Redesigning a two-helix minibinder against Cas2

The surface covered here is a broad patch of β-strands edged by loops, mixing greasy side chains with polar and charged ones. It belongs to the target, the bacterial CRISPR-associated endoribonuclease Cas2, a protein that works with Cas1 when bacteria store fragments of invading DNA. The binder is a 63-residue minibinder that lays two helices across the patch. Structures and binding effects alike are computed, taken from a structure prediction model's assessment of the interface; nothing is measured.

Target sequence: MFVVISYDITDNKRRTKIHNILKSYGQWVQYSIFECDLTNTQYAKLRHRLSKLIKEDSDSIRFYFLGQCCQGKIERIGGEQPSDDTIFFA
Starting binder sequence: SLEEKKKAVEELRKEFQKAFNLVMDEMMRKLEGKPFEERREAARGIIEVFREKFQELKAEILS

Backbone model:
Amino acid sequence: MFVVISYDITDNKRRTKIHNILKSYGQWVQYSIFECDLTNTQYAKLRHRLSKLIKEDSDSIRFYFLGQCCQGKIERIGGEQPSDDTIFFA
Amino acid sequence: SLEEKKKAVEELRKEFQKAFNLVMDEMMRKLEGKPFEERREAARGIIEVFREKFQELKAEILS
């Protein structure tokens, strides 16, 4: 599974722990973004580890599944449902 | 001051993460059902654009 992970963690200590976990599964791209090539078993373990650290009322993690196996799914831990009322361009 | 510049960079980072998520969410919706290669190329493009722009604005703040 090829997955892009974007995380927004409010606490600095918790953010560092999550960053260090993600380094064992994939490559840091920038700031709070990782690219990972995971098996289903690795993803399940990663998601479980992250869910134990996150505070769902203040933190969020998004998993953008780019691969064919997942049909372009987005999975989340924490956060609100996205709104499509604003799009920013670079 | 250096402290004001550090705060401005952190605010920039937070705004970029929000914007990145919105653009990625829209890309995933638009490319639902499309081949993997299209989503991968689009994701790589979005990542590169946000990386370049963030570094540019960060450098302006710190200058």

In the starting model, helix 1 of the binder runs over target strand residues Val4, Ser6, Ile33, Arg62, Tyr64 and Ile74. Binder Met28 sits among Tyr64, Leu66, Gly72 and Ile74, while binder Asp25 forms a salt bridge with target Arg62. Helix 2 lies over target Phe2, Val4, Val29 and the loop around Leu66. Target Tyr31 meets both helices. Each step below changes the parent sequence, meaning the best design so far, and a mutation is carried forward only when predicted binding improves.

1. Does a hydroxyl group matter where helix 2 meets target Tyr31, as in p.Phe54Tyr? Predicted binding is essentially unchanged, and the parent sequence stays. Binder Phe54 rests against target Tyr31, and Tyr54 touches it only lightly. Tyrosine keeps the aromatic ring, which may be why so little is lost.

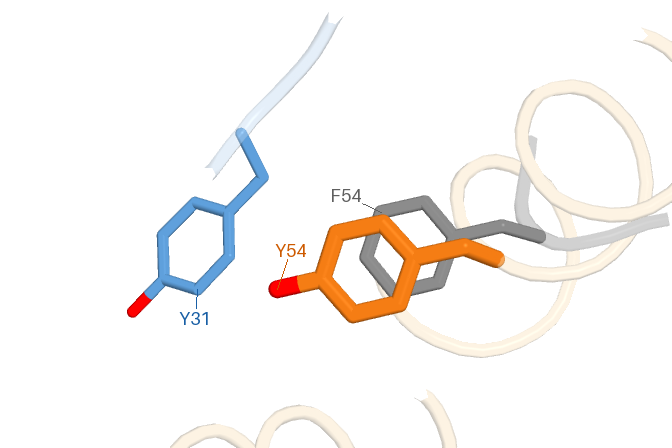
Close-up of p.Phe54Tyr near target Tyr31, with the old side chain in gray, the new one in orange and the target in blue. The close-ups each come from a single predicted structure, whose polar contacts are dashed; the discussion ignores those that don't recur across predictions.

2. What if a polar residue in helix 1 becomes a small greasy one, p.Gln17Val? The mutation is predicted to strengthen binding, so Val17 joins the parent sequence. Binder Gln17 hydrogen-bonds to target Ser6; Val17 gives that up and sits against target Asp8 instead. Elsewhere, binder Asn21 gains a hydrogen bond to target Tyr64, and Arg51 gains one to the backbone of target Val29. These new bonds may repay the lost one, though the contacts do not prove it.

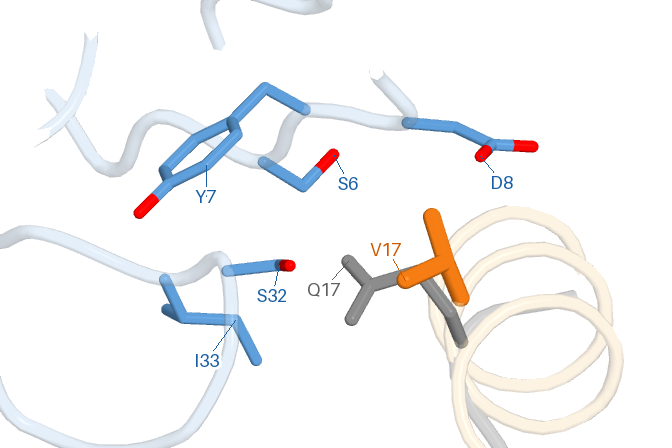
Close-up of p.Gln17Val with target residues Ser6, Tyr7, Asp8, Ser32 and Ile33.

3. How much does the large ring at the start of helix 2 contribute, if p.Phe36Ala removes it? Predicted binding stays about level, and the parent sequence keeps Phe36. That ring covers target Phe2, Leu66 and Gly67, whereas Ala36 reaches only target Gln68. Binder Met24 and Arg39 also lose contacts, but binder Arg40 now lies against target Leu66, which may offset part of the loss.

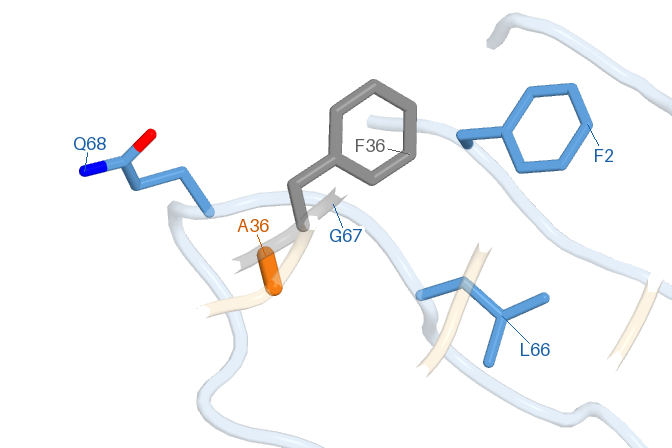
Close-up of p.Phe36Ala with target residues Phe2, Leu66, Gly67 and Gln68.

4. What do three mutations do together: p.Lys14Arg in helix 1, with p.Phe50Gln and p.Arg51Gly in helix 2? Predicted binding is improved, and all three enter the parent sequence. Binder Lys14 only grazes target Asp8 and Thr10, while Arg14 settles against Asp8, a plausible match of opposite charges. Phe50 has little contact to lose. Arg51, however, gives up its bonds to target Val29 and Gln30, so the contacts explain the gain only in part, and the three effects cannot be separated.

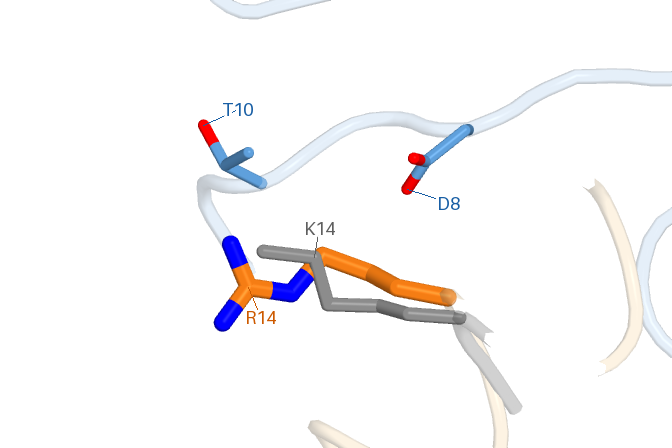
Close-up of p.Lys14Arg with target residues Asp8 and Thr10.

5. Can the binder lose one of its aromatic rings near target Tyr31, with p.Phe16Gly alongside p.Phe54Tyr? Binding is predicted to hold steady, without a gain, so neither mutation is kept. Binder Phe16 packs against target Tyr31 and Ile33; Gly16, with no side chain, just brushes Tyr31. Tyr54 keeps its contact with the same target residue, which may help explain the tolerance.

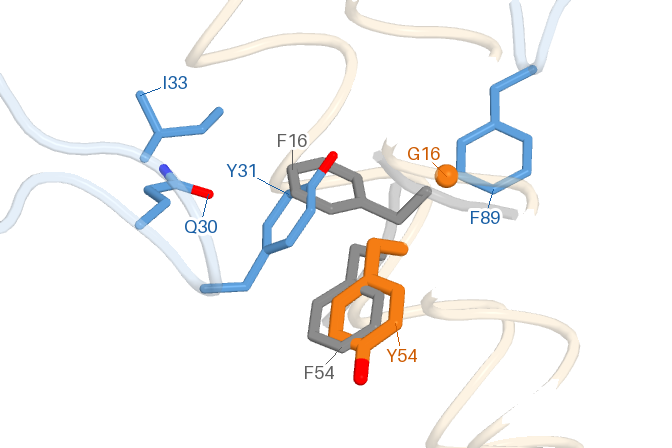
Close-up of p.Phe16Gly and p.Phe54Tyr with target residues Gln30, Tyr31, Ile33 and Phe89.

6. What follows from trimming one helix 1 residue and lengthening another, p.Val17Ala and p.Asn21Gln, together with p.Phe54Tyr? The set is predicted to weaken binding, and the parent sequence stands. Ala17 keeps target Asp8 but loses Tyr7. Gln21 gains a hydrogen bond to target Ser60, yet its side chain no longer bonds to Tyr64 as that of Asn21 does. Since p.Phe54Tyr is neutral in step 1, the other two mutations look more suspect, but nothing here tells them apart.

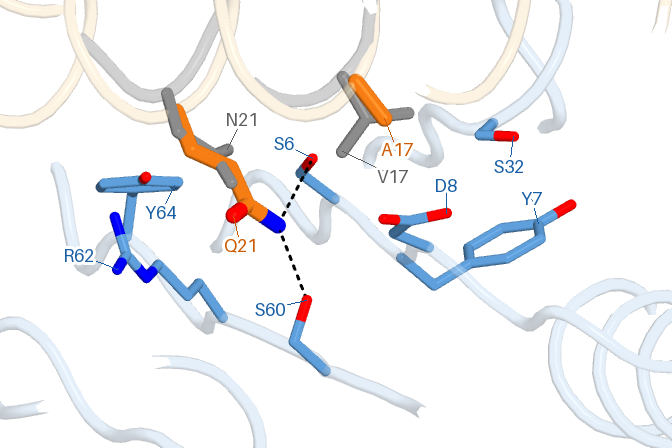
Close-up of p.Asn21Gln and p.Val17Ala with target residues Ser6, Tyr7, Asp8, Ser32, Ser60, Arg62 and Tyr64.

7. Would a longer greasy side chain fill space in the middle of helix 2, as in p.Ala43Met? Predicted binding is reduced, so Ala43 remains. Ala43 lightly touches target Val4 and Leu66, and Met43 packs on both and on Phe2 as well. Meanwhile binder Met24 loses target Val4, Phe36 loses Gly67, and Arg13 loses a hydrogen bond to the backbone of Ile9. The larger side chain may be displacing its neighbors.

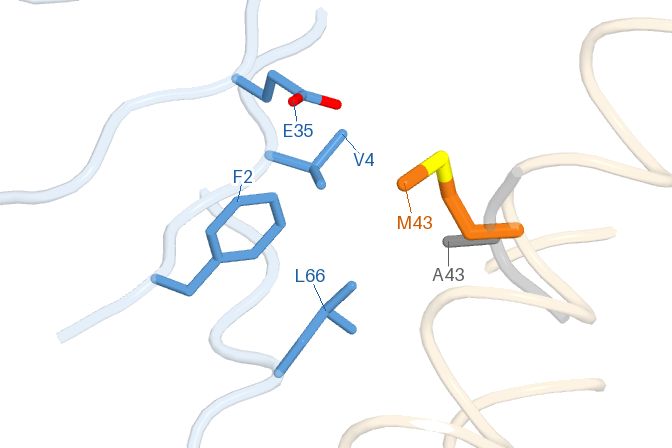
Close-up of p.Ala43Met with target residues Phe2, Val4, Glu35 and Leu66.

8. What does a wide aromatic side chain do over the target's strands, when p.Ile47Trp comes with p.Leu22Ile and p.Gly33Tyr? Predicted binding shows no real change, and the parent sequence is retained. Binder Trp47 gives up target Ile33 but spreads over Val4, Val29, Gln30 and Glu35. Ile22 loses the contacts Leu22 makes with target Phe88 and Phe89, and residue 33 barely meets Gln71 either way. Gains and losses may simply cancel.

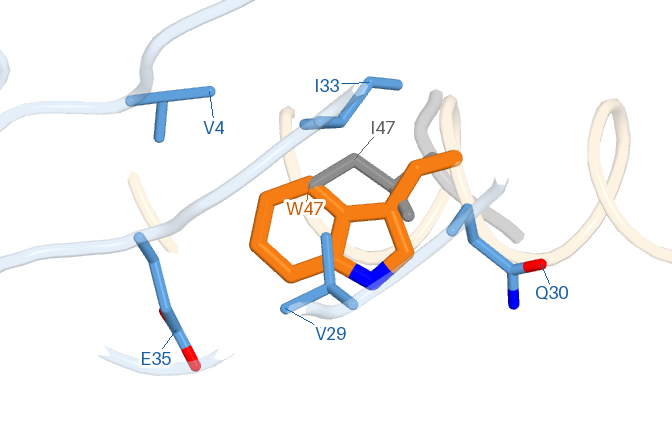
Close-up of p.Ile47Trp with target residues Val4, Val29, Gln30, Ile33 and Glu35.

9. Is the negative charge in the loop between the helices useful, or can p.Glu32Ser remove it? Binding is expected to remain much as it was, and Glu32 stays. Both side chains only skim target Gln71, with Ser32 also coming near Gly72. With so little contact before or after, a small effect is unsurprising.

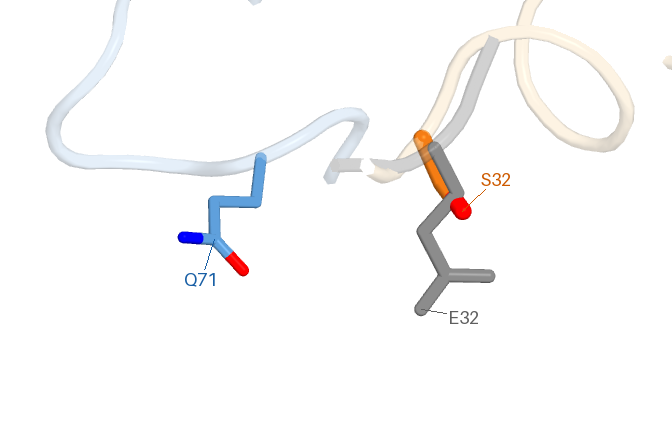
Close-up of p.Glu32Ser near target residue Gln71.

10. How does helix 1 respond to p.Val23Trp, p.Met24Tyr and p.Met28Gln together? Predicted binding collapses, and the parent sequence is kept. The model no longer places the binder on the target with confidence, so the new contacts cannot be read. Before the change, Met24 covers target Val4 and Tyr64, and Met28 covers Tyr64, Leu66, Gly72 and Ile74; Val23 has no steady contact. Putting polar glutamine in Met28's greasy setting may contribute, but the three mutations are not tested separately.

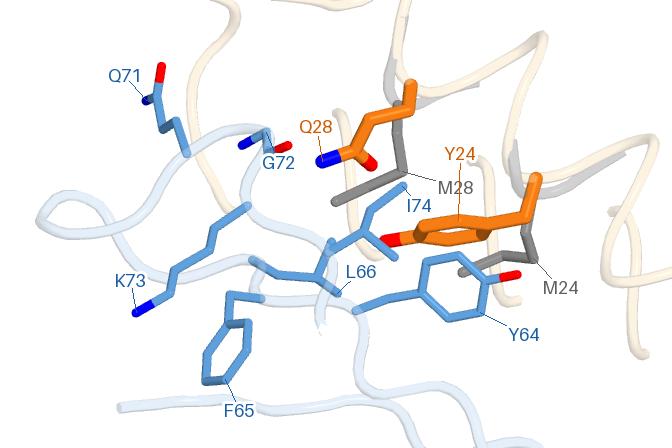
Close-up of p.Met28Gln and p.Met24Tyr with target residues Tyr64, Phe65, Leu66, Gln71, Gly72, Lys73 and Ile74.

11. What if p.Ile47Trp is combined instead with p.Phe16Leu and p.Phe36His? This set is expected to hurt binding, and none of it is carried forward. Leu16 loses steady contact with target Tyr31 and Ile33. His36 leaves Phe2 and Leu66 for the more polar Gln68 and Gln71, while keeping Gly67. Trp47 again reaches Val4 and Glu35. Because Trp47 also appears in the neutral step 8, the loss may lie with the other changes, though this is not isolated.

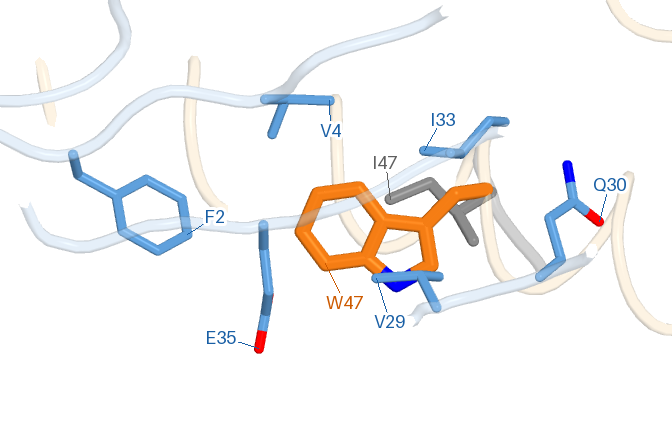
Close-up of p.Ile47Trp with target residues Phe2, Val4, Val29, Gln30, Ile33 and Glu35.

12. Can a smaller greasy residue stand in for the ring at position 36, with p.Phe36Leu made beside p.Arg44Lys? Predicted binding is roughly the same, leaving the parent sequence in place. Leu36 still covers target Leu66 and Gly67, losing only Phe2. Lys44 drops the salt bridge between binder Arg44 and target Glu35. Leucine's greasy character may preserve enough of the contact, and the salt bridge does not appear essential.

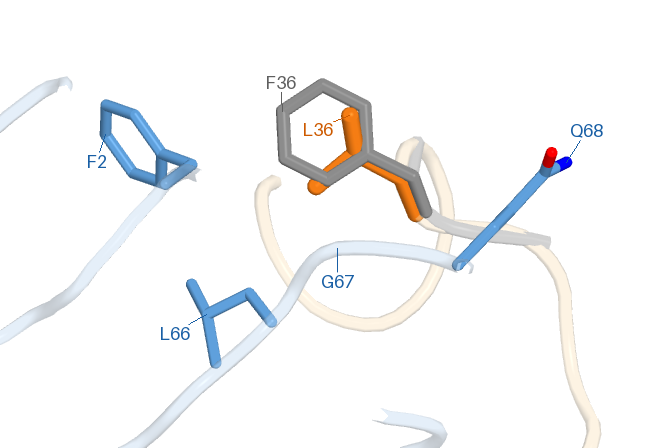
Close-up of p.Phe36Leu with target residues Phe2, Leu66, Gly67 and Gln68.

13. What happens when a ring grows and a charge disappears, through p.Phe20Trp and p.Arg39Leu? The pair is predicted to weaken binding, so both original residues stay. Trp20 keeps target Val4, Ser6 and Ile33 and adds Tyr64. Leu39 still packs on Leu66 and Gln71, but its side chain cannot make the hydrogen bonds that Arg39 makes to the backbone of Leu66 and Gly67. That loss is one plausible reason, although Trp20 is not cleared.

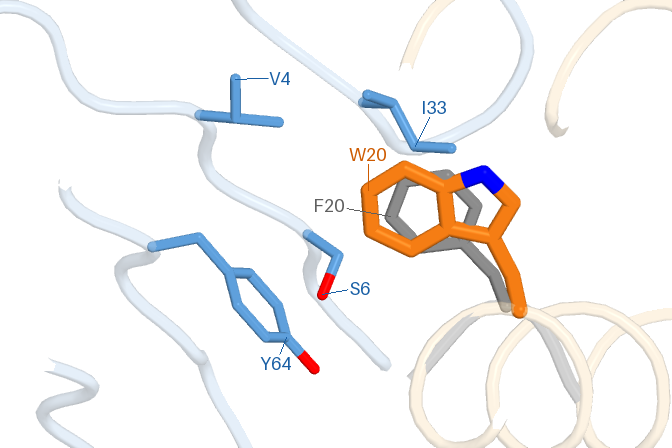
Close-up of p.Phe20Trp with target residues Val4, Ser6, Ile33 and Tyr64.

14. Do p.Leu22Met and p.Met27Phe improve the far side of helix 1? Predicted binding is reduced, and the parent sequence is unchanged. Met22 trades target Phe88 and Phe89 for Ile87, and residue 27 barely reaches Leu66 in either form. Binder Met24 also loses target Val4. These modest shifts do not clearly account for the result.

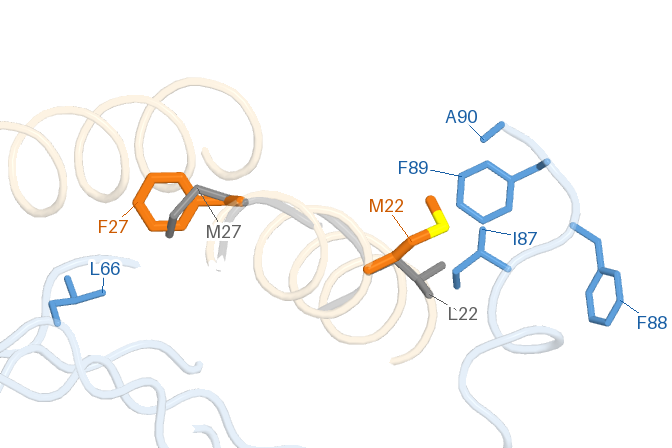
Close-up of p.Leu22Met and p.Met27Phe with target residues Leu66, Ile87, Phe88, Phe89 and Ala90.

15. What does p.Phe36Ala do in the current parent sequence, now paired with p.Leu2Met? Predicted binding is improved, and both mutations are carried forward. Ala36 again exchanges target Phe2, Leu66 and Gly67 for Gln68, while binder Arg40 gains Leu66. Residue 2 has no steady target contact before or after. Several other contacts vanish, so the map does not explain the gain. Step 3 finds p.Phe36Ala neutral on its own in an earlier parent sequence; Met2 or the altered background may matter.

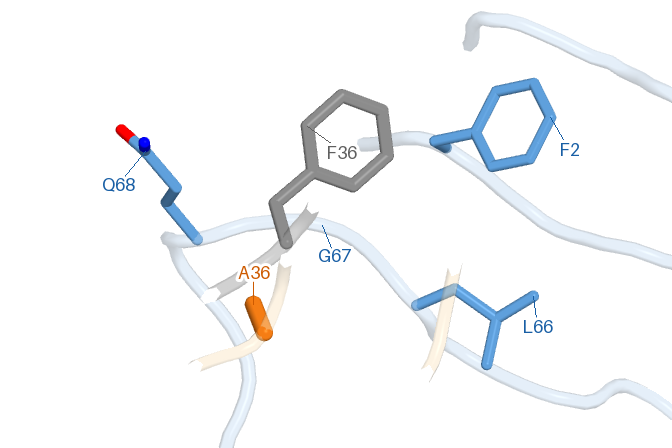
Close-up of p.Phe36Ala with target residues Phe2, Leu66, Gly67 and Gln68.

16. How does helix 2 take p.Arg40Asn, p.Gln50His and p.Gly51Asp at once? Binding is predicted to weaken severely, and all three are dropped. Asn40 holds on to target Phe2 but loses Leu66, perhaps because it is shorter than arginine. His50 only grazes Gln30. Asp51 gains a backbone hydrogen bond to Gln30, yet binder Gln55 loses its own bond to that residue. The share of each mutation remains unknown.

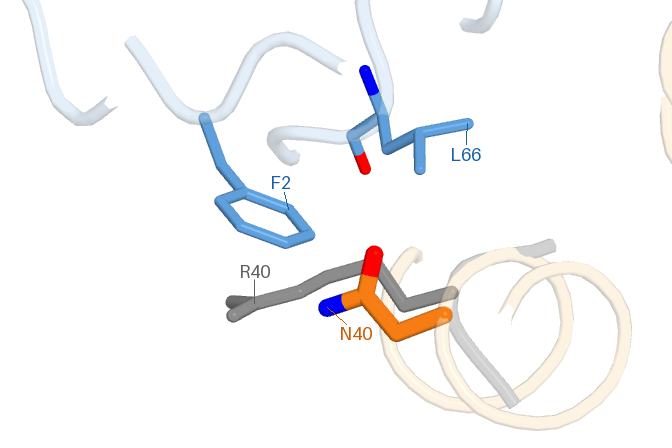
Close-up of p.Arg40Asn with target residues Phe2 and Leu66.

17. Could small polar groups serve beside target Tyr31, using p.Phe16Ser and p.Phe54Tyr? Predicted binding is nearly unaltered, so the parent sequence holds. Ser16 and Tyr54 both still pack on Tyr31. Binder Arg13 leaves that tyrosine and forms a salt bridge with target Asp8, plus a hydrogen bond to the backbone of Ile9. The new charge pairing may balance what the smaller serine gives up.

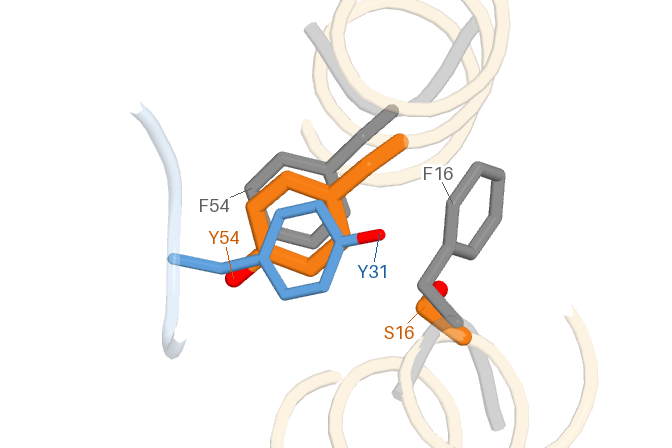
Close-up of p.Phe54Tyr and p.Phe16Ser near target residue Tyr31.

18. Does a positive charge late in helix 2 add anything, if p.Leu57Arg joins p.Phe16Ser and p.Phe54Tyr? Predicted binding again stays close to the parent sequence, and nothing is adopted. Neither Leu57 nor Arg57 makes steady contact with the target, which fits the absence of a clear effect. Arg13 makes the same new bonds to Asp8 and Ile9 as in step 17, while binder Gln55 loses its hydrogen bond to target Gln30.

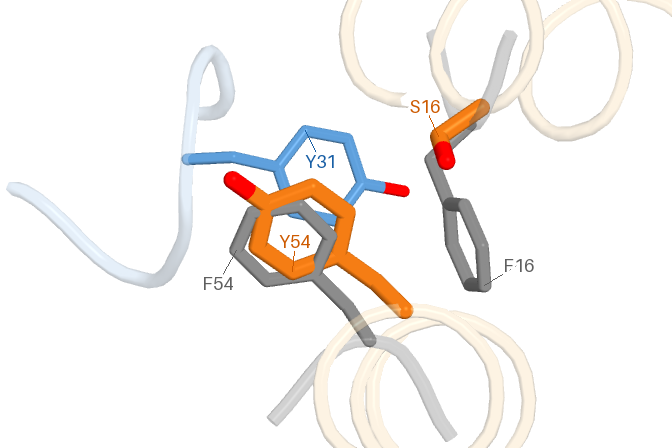
Close-up of p.Phe54Tyr and p.Phe16Ser near target residue Tyr31, in the design that also carries p.Leu57Arg.

The best design overall is the one from step 15, carrying p.Leu2Met, p.Lys14Arg, p.Gln17Val, p.Phe36Ala, p.Phe50Gln and p.Arg51Gly. Its predicted binding is far stronger than the starting design's, and the model is confident in the interface. Whether it binds in reality is unknown.

Final binder sequence: SMEEKKKAVEELRREFVKAFNLVMDEMMRKLEGKPAEERREAARGIIEVQGEKFQELKAEILS

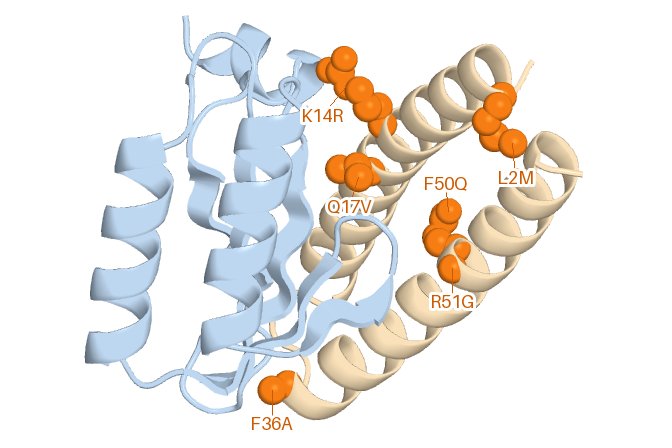
The whole final complex, with the target in pale blue, the binder in pale orange and the side chains that differ from the start as orange spheres.

What does this target want from a binder? The predictions favor a greasy stripe along helix 1, with Phe20 over target Val4, Ser6 and Ile33, and Met24 and Met28 over Tyr64 and the Leu66 loop. Replacing both methionines, along with Val23, brings one of the sharpest predicted losses. Polar partners frame that stripe: binder Asn21 bonds to Ser6 and Tyr64, and Asp25 pairs with Arg62. Asp25 is never varied, so its importance is inferred from its contacts alone.

Near target Asp8, valine at position 17 is favored over glutamine, and arginine at 14 belongs to a favorable set. On helix 2, Arg39 and Arg40 look worth keeping beside Leu66, since the sets that replace them do worse. Position 43 favors small alanine over methionine. Position 36 accepts leucine or alanine in the combinations tried, while histidine appears only in a weaker set. Around Tyr31, position 54 takes either phenylalanine or tyrosine, and position 16 tolerates glycine or serine when Tyr54 is present.

The predictions advise against putting polar groups into the greasy stripe, enlarging a side chain merely to gain contacts, or changing several interface residues at once when the aim is to learn which one matters.